Substitutions in a minibinder against DarP

The target is the dual-action ribosomal maturation protein DarP.

Target sequence: MPKRPAENPEQSDDFVSKSQKKREMAERQELGTQLVNLTDSQLAKMPLDDELRDAVLLARKIRNKHEGYRRQLQFIGKLMRLRDIAPIEQALNNLKNAHQQQTSIFHEIETTRDKLLHEGDDALQEFIEEHPHADRQKLRQLIRLAEKQRAEQKPPVAARQLFVYLRELLG

The site is largely helical and rich in charged side chains. Facing it is an 82-residue minibinder with three helices.

Starting binder sequence: NEEKLKEVNELIALLEEAVEFAEELGEEELVDYAKQLLEIAEQYREALEEGNEDDIKNMAKLLEEVGKEYIPYLRRYFGYDV

Structure prediction before any mutation:
Amino acid sequence: MPKRPAENPEQSDDFVSKSQKKREMAERQELGTQLVNLTDSQLAKMPLDDELRDAVLLARKIRNKHEGYRRQLQFIGKLMRLRDIAPIEQALNNLKNAHQQQTSIFHEIETTRDKLLHEGDDALQEFIEEHPHADRQKLRQLIRLAEKQRAEQKPPVAARQLFVYLRELLG
Amino acid sequence: NEEKLKEVNELIALLEEAVEFAEELGEEELVDYAKQLLEIAEQYREALEEGNEDDIKNMAKLLEEVGKEYIPYLRRYFGYDV
């Protein structure tokens, strides 16, 4: 069988290794793309050597030039294959988990703010009972100012401040 | 492309305002997201000004994909009128 003469007697070990290599190559290319899509602060925290970091930064600089960007992404993928990527994977997973938790918390904060703004003192009393360290006077002041600003069609500064305070209490 | 240039210039102005507001509040994560979107929007504007259709198409897709995750976040933090 021609399939066997090129590979000697080892069979299942070679097949598993090639399948693992293909999966690892795809993972490295995906990780490279994830690195390019990080914010500046996130990228600064990544455990990247200078060569990989410079390649990612160049990709971000030229991404509005599609052909050059694609070639740079391919180069990043090659650099990723030459490295132990476990520290990079761990750091990216940590960022993803923190971001998803932050998104869920923001939804909870928005829902709570809307309830406080629309349901009056009953909602405020219920919130204080669940969060006894919350400053009732500050919450009442922010709610009243937010309602006034909305009624006067002014920028919603107090609603934003209420969001920030609720973030402190619920986060 | 004139309509898209108007739209992206309005987005850039909004994002610049969001960065300043987030910096004033000390919200480093929000500043970080707004600056990322601003960079991408500015690169999209460059592609629009140069007129290469492939560059425009791919930058529009990137702005939509990245913005899908962050624009609702910025809008909620900045208020409903962002």

Every structure and outcome here is a computed prediction, and none rests on a binding measurement. Each variant is compared with the parent, the best design up to that point, and its substitutions are kept only if it becomes the new parent. Residues belong to the binder unless marked as DarP's or the target's.

Q: What does Glu29Phe + Tyr73Met do?

A: It comes out ahead in the prediction and becomes the parent. On helix 2, Glu29 only grazes target Gln102, whereas Phe29 rests against it. On helix 3, Met73 gives up the tyrosine's steady contact with target Phe106. Elsewhere, Glu17 gains a salt bridge to target Arg160. The phenyl ring may cover this surface better, though neither substitution is tested alone.

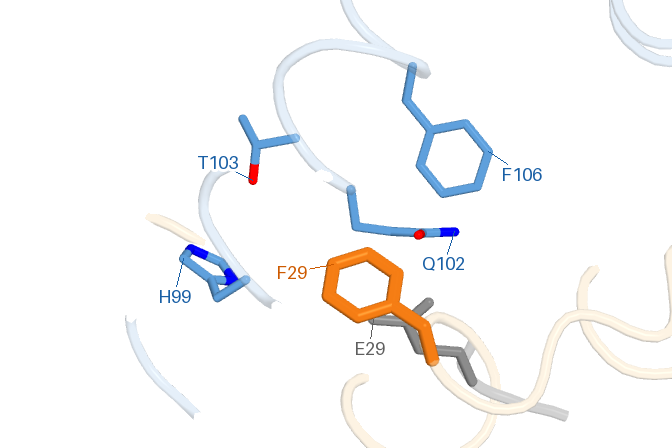
Glu29Phe near target Gln102 and Phe106, with the old side chain gray, the new one orange and target residues blue. In every panel, a dashed line is a polar contact in that particular model; the discussion ignores those that don't recur across predictions.

Q: How does Glu39Trp + Arg76Tyr fare?

A: This pair comes out far behind in the prediction. In the parent, Glu39 on helix 2 forms salt bridges with target Arg60 and Arg63, and Arg76 on helix 3 with target Glu110 and Asp114. The variant cannot be placed reliably on DarP, perhaps because bulky neutral rings replace complementary charges at two separate patches.

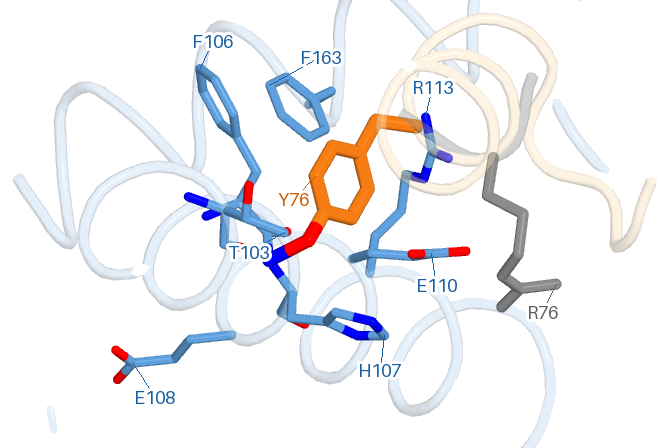
Arg76Tyr with target Phe106, Glu110 and Arg113.

Q: What follows from Phe21Asp + Gln43Phe?

A: In the prediction, it comes out behind. Position 21 on helix 1 trades packing against target Arg160 for a salt bridge. On helix 2, Phe43 still lies against target Arg63 and Asn64, but its ring cannot make glutamine's hydrogen bonds to target Arg63 and the backbone of target Arg60 and Lys61, a plausible cost.

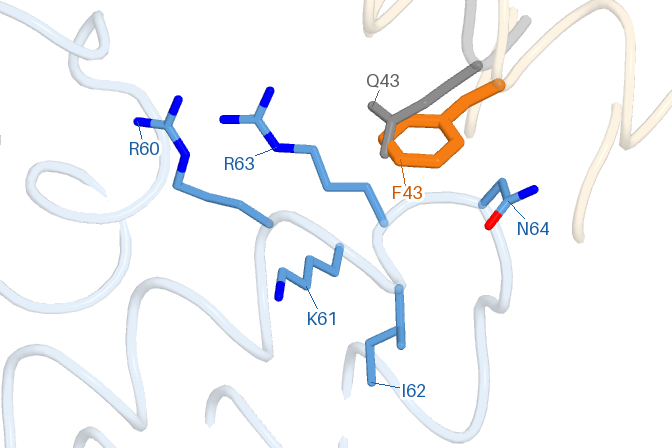
Gln43Phe beside target Arg60 through Asn64.

Q: What about Tyr33Leu + Met59Val?

A: The variant comes out behind in the prediction. Tyr33 on helix 2 hydrogen-bonds to target Gln42 and His99, while Leu33 merely brushes target Thr39. On helix 3, Met59 reaches target Arg63 and Asn64, but the shorter valine reaches only the latter. Either loss could matter.

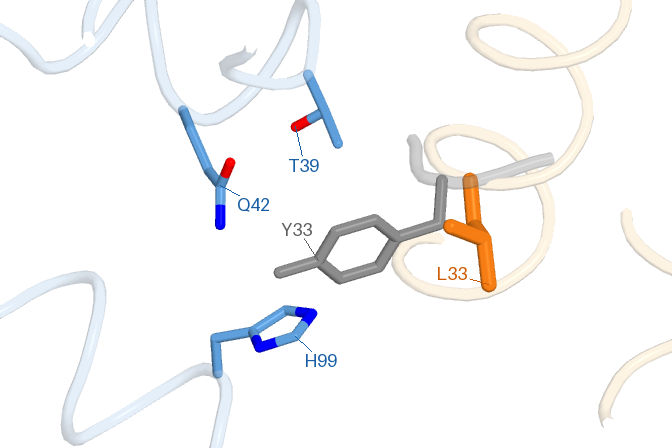
Tyr33Leu with target Thr39, Gln42 and His99.

Q: How does Glu50Gln + Met59His compare?

A: The prediction puts it far behind. Neutral Gln50 on helix 2 loses the salt bridge to target Lys65, and His59 touches target Asn64 but no longer Arg63. Tyr33 also loses both hydrogen bonds, suggesting a disturbance that spreads along the interface.

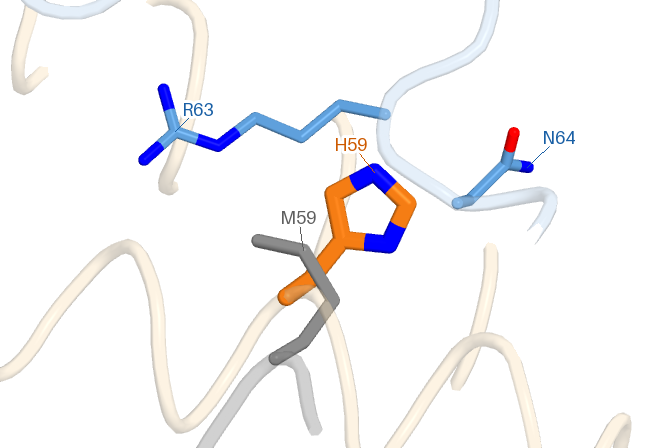
Met59His next to target Arg63 and Asn64.

Q: What happens with Leu62Ile + Phe78Leu?

A: These helix 3 substitutions come out ahead in the prediction and are carried forward. Ile62 keeps leucine's contact with target Arg63 and adds target Tyr69. Leu78 retains a backbone hydrogen bond to target Arg160 and now packs against it too. Both positions stay hydrophobic, so a better fit of shape is a likely explanation.

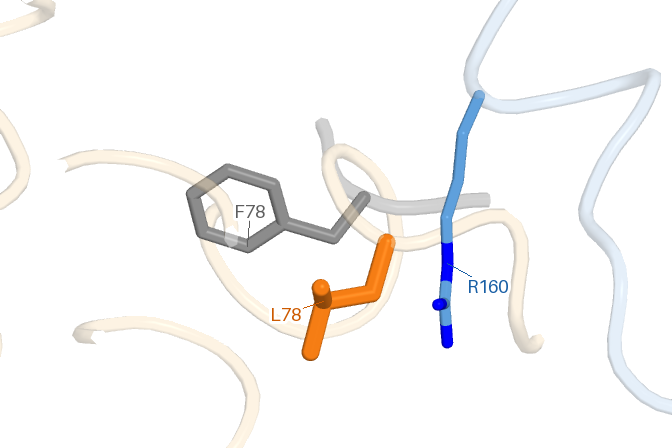
Phe78Leu beside target Arg160.

Q: Where does Tyr33Met + Asp54Glu land?

A: It comes out about level in the prediction. Met33 lacks tyrosine's hydrogen bonds to target Gln42 and His99, and Glu54 on helix 3 loses aspartate's bond to target His66. New packing of Phe21 and Leu25 on target Phe163 may compensate. This tolerance at position 33 hints that Met59Val is the costlier half of Tyr33Leu + Met59Val.

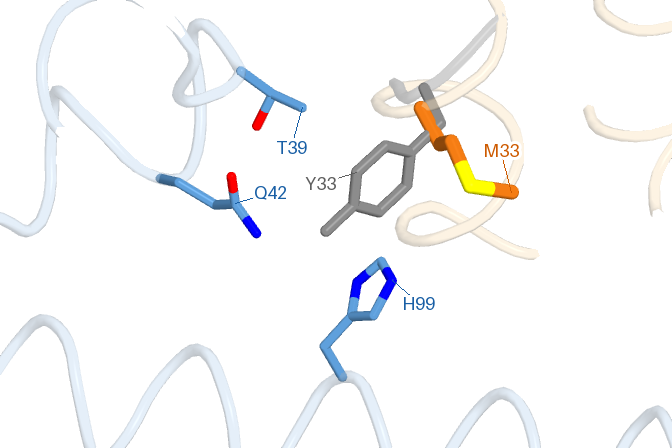
Tyr33Met with target Thr39, Gln42 and His99.

Q: What does Gln36Ser + Ile40Asp do?

A: This helix 2 pair comes out behind in the prediction. Ser36 still touches target Thr39 but lacks glutamine's hydrogen bonds to the backbone of target Asn37 and Leu38. Asp40 replaces isoleucine's packing on target Arg63 with a salt bridge. Arginine has a nonpolar stem, and covering it may be worth more here than pairing its charge.

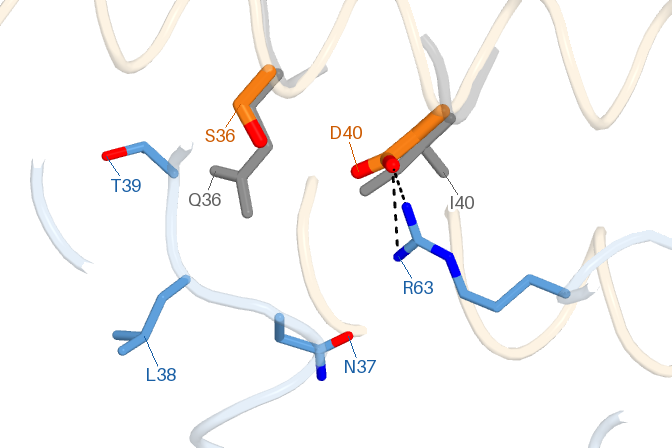
Gln36Ser + Ile40Asp with target Asn37, Leu38, Thr39 and Arg63.

Q: And Glu46Thr + Tyr80Phe?

A: The prediction is essentially unchanged. Thr46 on helix 2 hardly reaches target Asn64, to which glutamate hydrogen-bonds. In the terminal loop, Phe80 stays against target Pro156 but, lacking a hydroxyl, loses the bond to target Arg160. Neither bond appears essential.

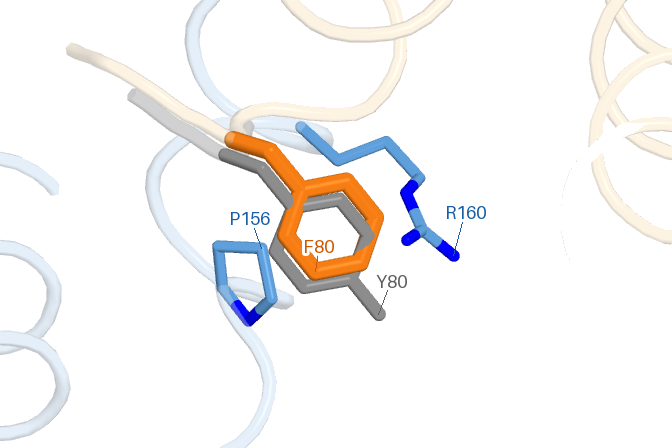
Tyr80Phe near target Pro156 and Arg160.

Q: How does Phe21Glu + Arg76Tyr fare?

A: It comes out behind in the prediction. Glu21 swaps packing on target Arg160 for a salt bridge, while Glu17 loses its own bridge to that residue. Tyr76 still leans on target Glu110 but cannot pair charges with it or with target Asp114. Both changes could contribute.

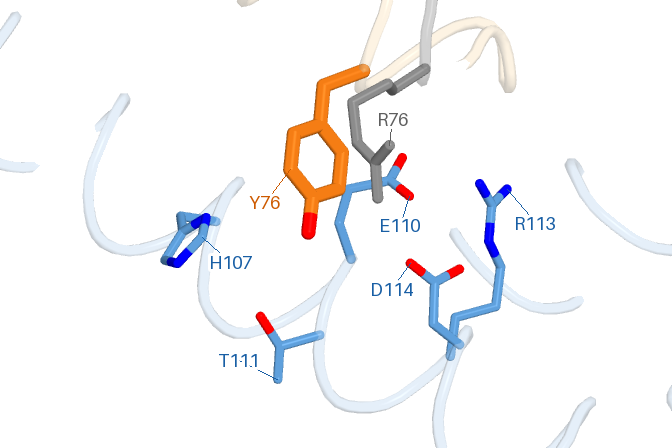
Arg76Tyr with target Glu110, Arg113 and Asp114.

Q: What comes of Gln43Asp + Met59Asn?

A: The prediction places this variant behind the parent. Asp43 loses glutamine's hydrogen bonds and touches only target Asn64. Asn59 gains a bond to that residue's backbone but gives up methionine's packing on target Arg63. Both replacements seem too short to cover the arginine.

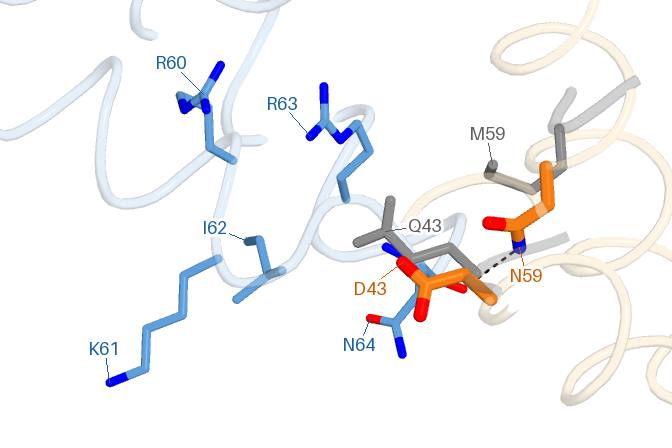
Gln43Asp + Met59Asn beside target Arg60 through Asn64.

Q: What about Glu39Asn + Glu50Ser?

A: Variant and parent come out about even in the prediction. Asn39 forfeits the salt bridges to target Arg60 and Arg63, and Ser50 the one to target Lys65. These bridges seem dispensable, possibly because water competes for the charges. By inference, Met59His is the likelier source of trouble in Glu50Gln + Met59His.

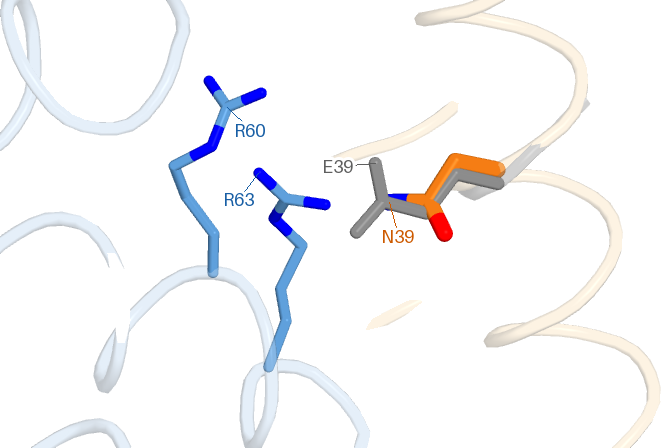
Glu39Asn with target Arg60 and Arg63.

Q: How does Leu25Asp + Tyr70Lys compare?

A: It comes out ahead in the prediction and takes over as parent. On helix 1, Asp25 keeps leucine's contact with target Val164 and adds a salt bridge to target Arg160, as Glu17 loses its own. On helix 3, Lys70 drops tyrosine's packing and hydrogen bond with target His99, and Glu69 bonds there instead. Position 25 may suit an acid because it gains a charge partner without sacrificing packing, but the two effects are not separated.

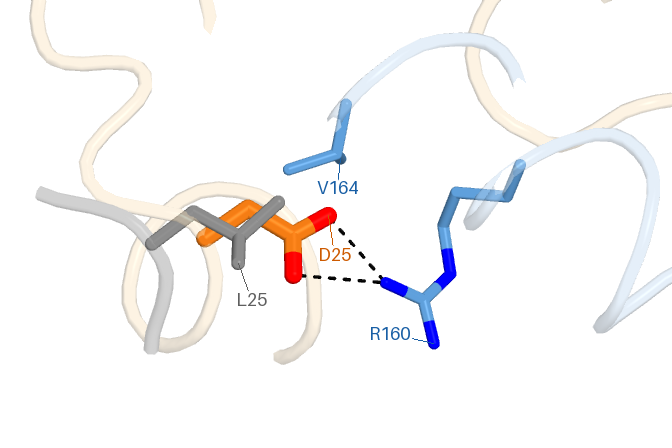
Leu25Asp near target Arg160 and Val164.

Q: What happens with Glu69Arg + Arg76Glu?

A: The two charge reversals come out roughly level in the prediction. Arg69 loses the hydrogen bond to target His99. Arg76 pairs with target Glu110 and Asp114 while sitting near the like charge of target Arg113, and Glu76 inverts that arrangement. This mixed patch apparently offers a partner to either charge.

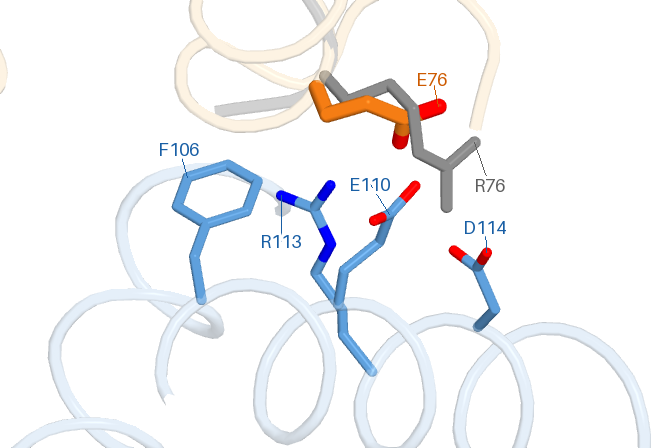
Arg76Glu among target Phe106, Glu110, Arg113 and Asp114.

Q: Where does Phe29Leu + Leu30Met land?

A: It is neither clearly ahead nor behind in the prediction. On helix 2, Leu29 packs against target Gln102 and Met30 against target Phe106, as their predecessors do. Hydrophobic character may matter more here than exact identity.

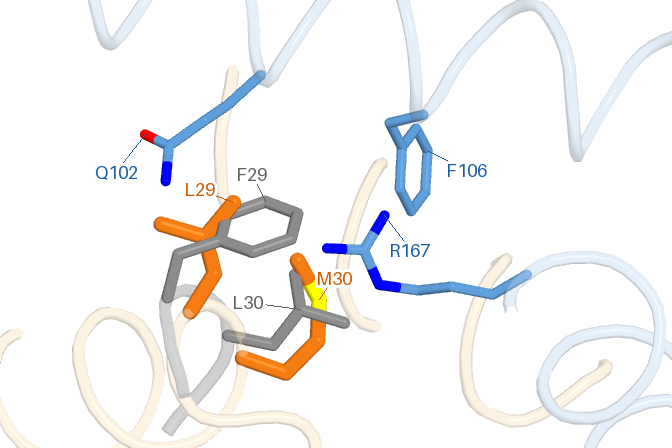
Phe29Leu + Leu30Met with target Gln102, Phe106 and Arg167.

Q: What does Ile40Glu + Gln43Trp do?

A: In the prediction, this pair comes out behind. Glu40 preserves packing on target Arg63 and adds a salt bridge. Trp43 rests only on target Asn64, without glutamine's hydrogen bonds to target Arg60, Lys61 and Arg63. That lost network is the more probable cause.

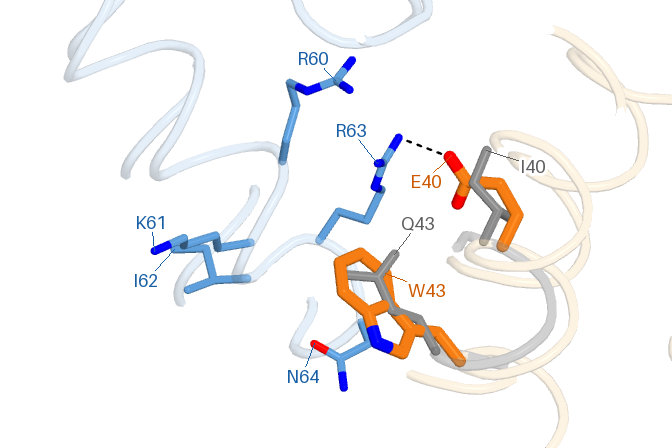
Ile40Glu + Gln43Trp beside target Arg60 through Asn64.

Q: How does Gln36Leu + Asn58Gln fare?

A: It comes out about level in the prediction. Leu36 stays on target Thr39 but loses the bond to the backbone of target Asn37. On helix 3, Gln58 keeps contact with target His66, reaches target Tyr69 and bonds to the backbone of target Arg63. Gains and losses may cancel.

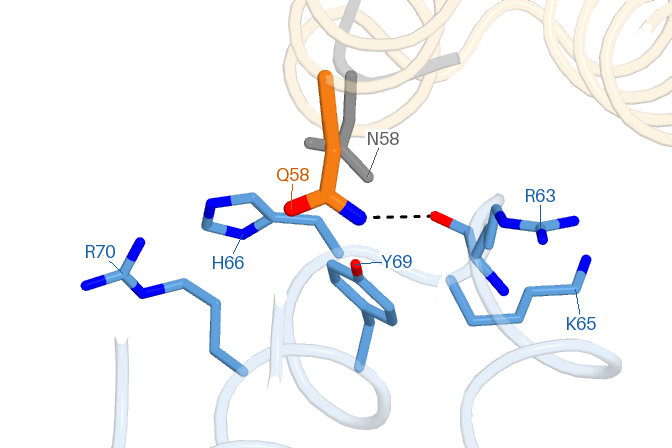
Asn58Gln near target Arg63, His66 and Tyr69.

The best design overall carries Leu25Asp + Glu29Phe + Leu62Ile + Tyr70Lys + Tyr73Met + Phe78Leu and comes out far ahead of the start in the prediction. Its interface is modelled with confidence, and here Met73 does rest against target Phe106.

Final binder sequence: NEEKLKEVNELIALLEEAVEFAEEDGEEFLVDYAKQLLEIAEQYREALEEGNEDDIKNMAKILEEVGKEKIPMLRRYLGYDV

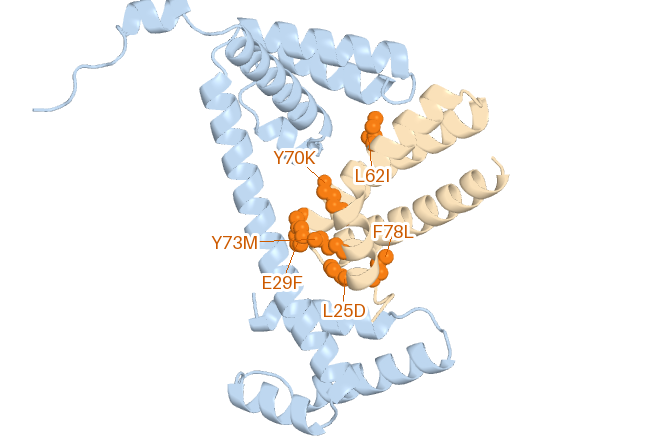
The whole final complex, with the target pale blue, the binder pale orange and side chains that differ from the start as orange spheres.

What DarP wants from a binder must be inferred from paired substitutions. Around target Arg63, the predictions favor Gln43 for hydrogen bonding, with Ile40, Met59 and Ile62 supplying nonpolar packing. Every variant that alters position 40, 43 or 59 comes out behind, which argues against acids at 40, aromatics or aspartate at 43, and shorter or polar side chains at 59.

Around target Arg160, the predictions favor phenylalanine over an acid at 21, along with aspartate at 25 and leucine at 78. Near target Gln102 and Phe106, they favor hydrophobic side chains at 29, 30 and 73. Position 76 appears to accept either charge, while tyrosine there is best avoided, as is tryptophan at 39 in its company. Positions 39, 46 and 50 tolerate smaller neutral polar residues, and an added salt bridge is no guarantee of a better prediction.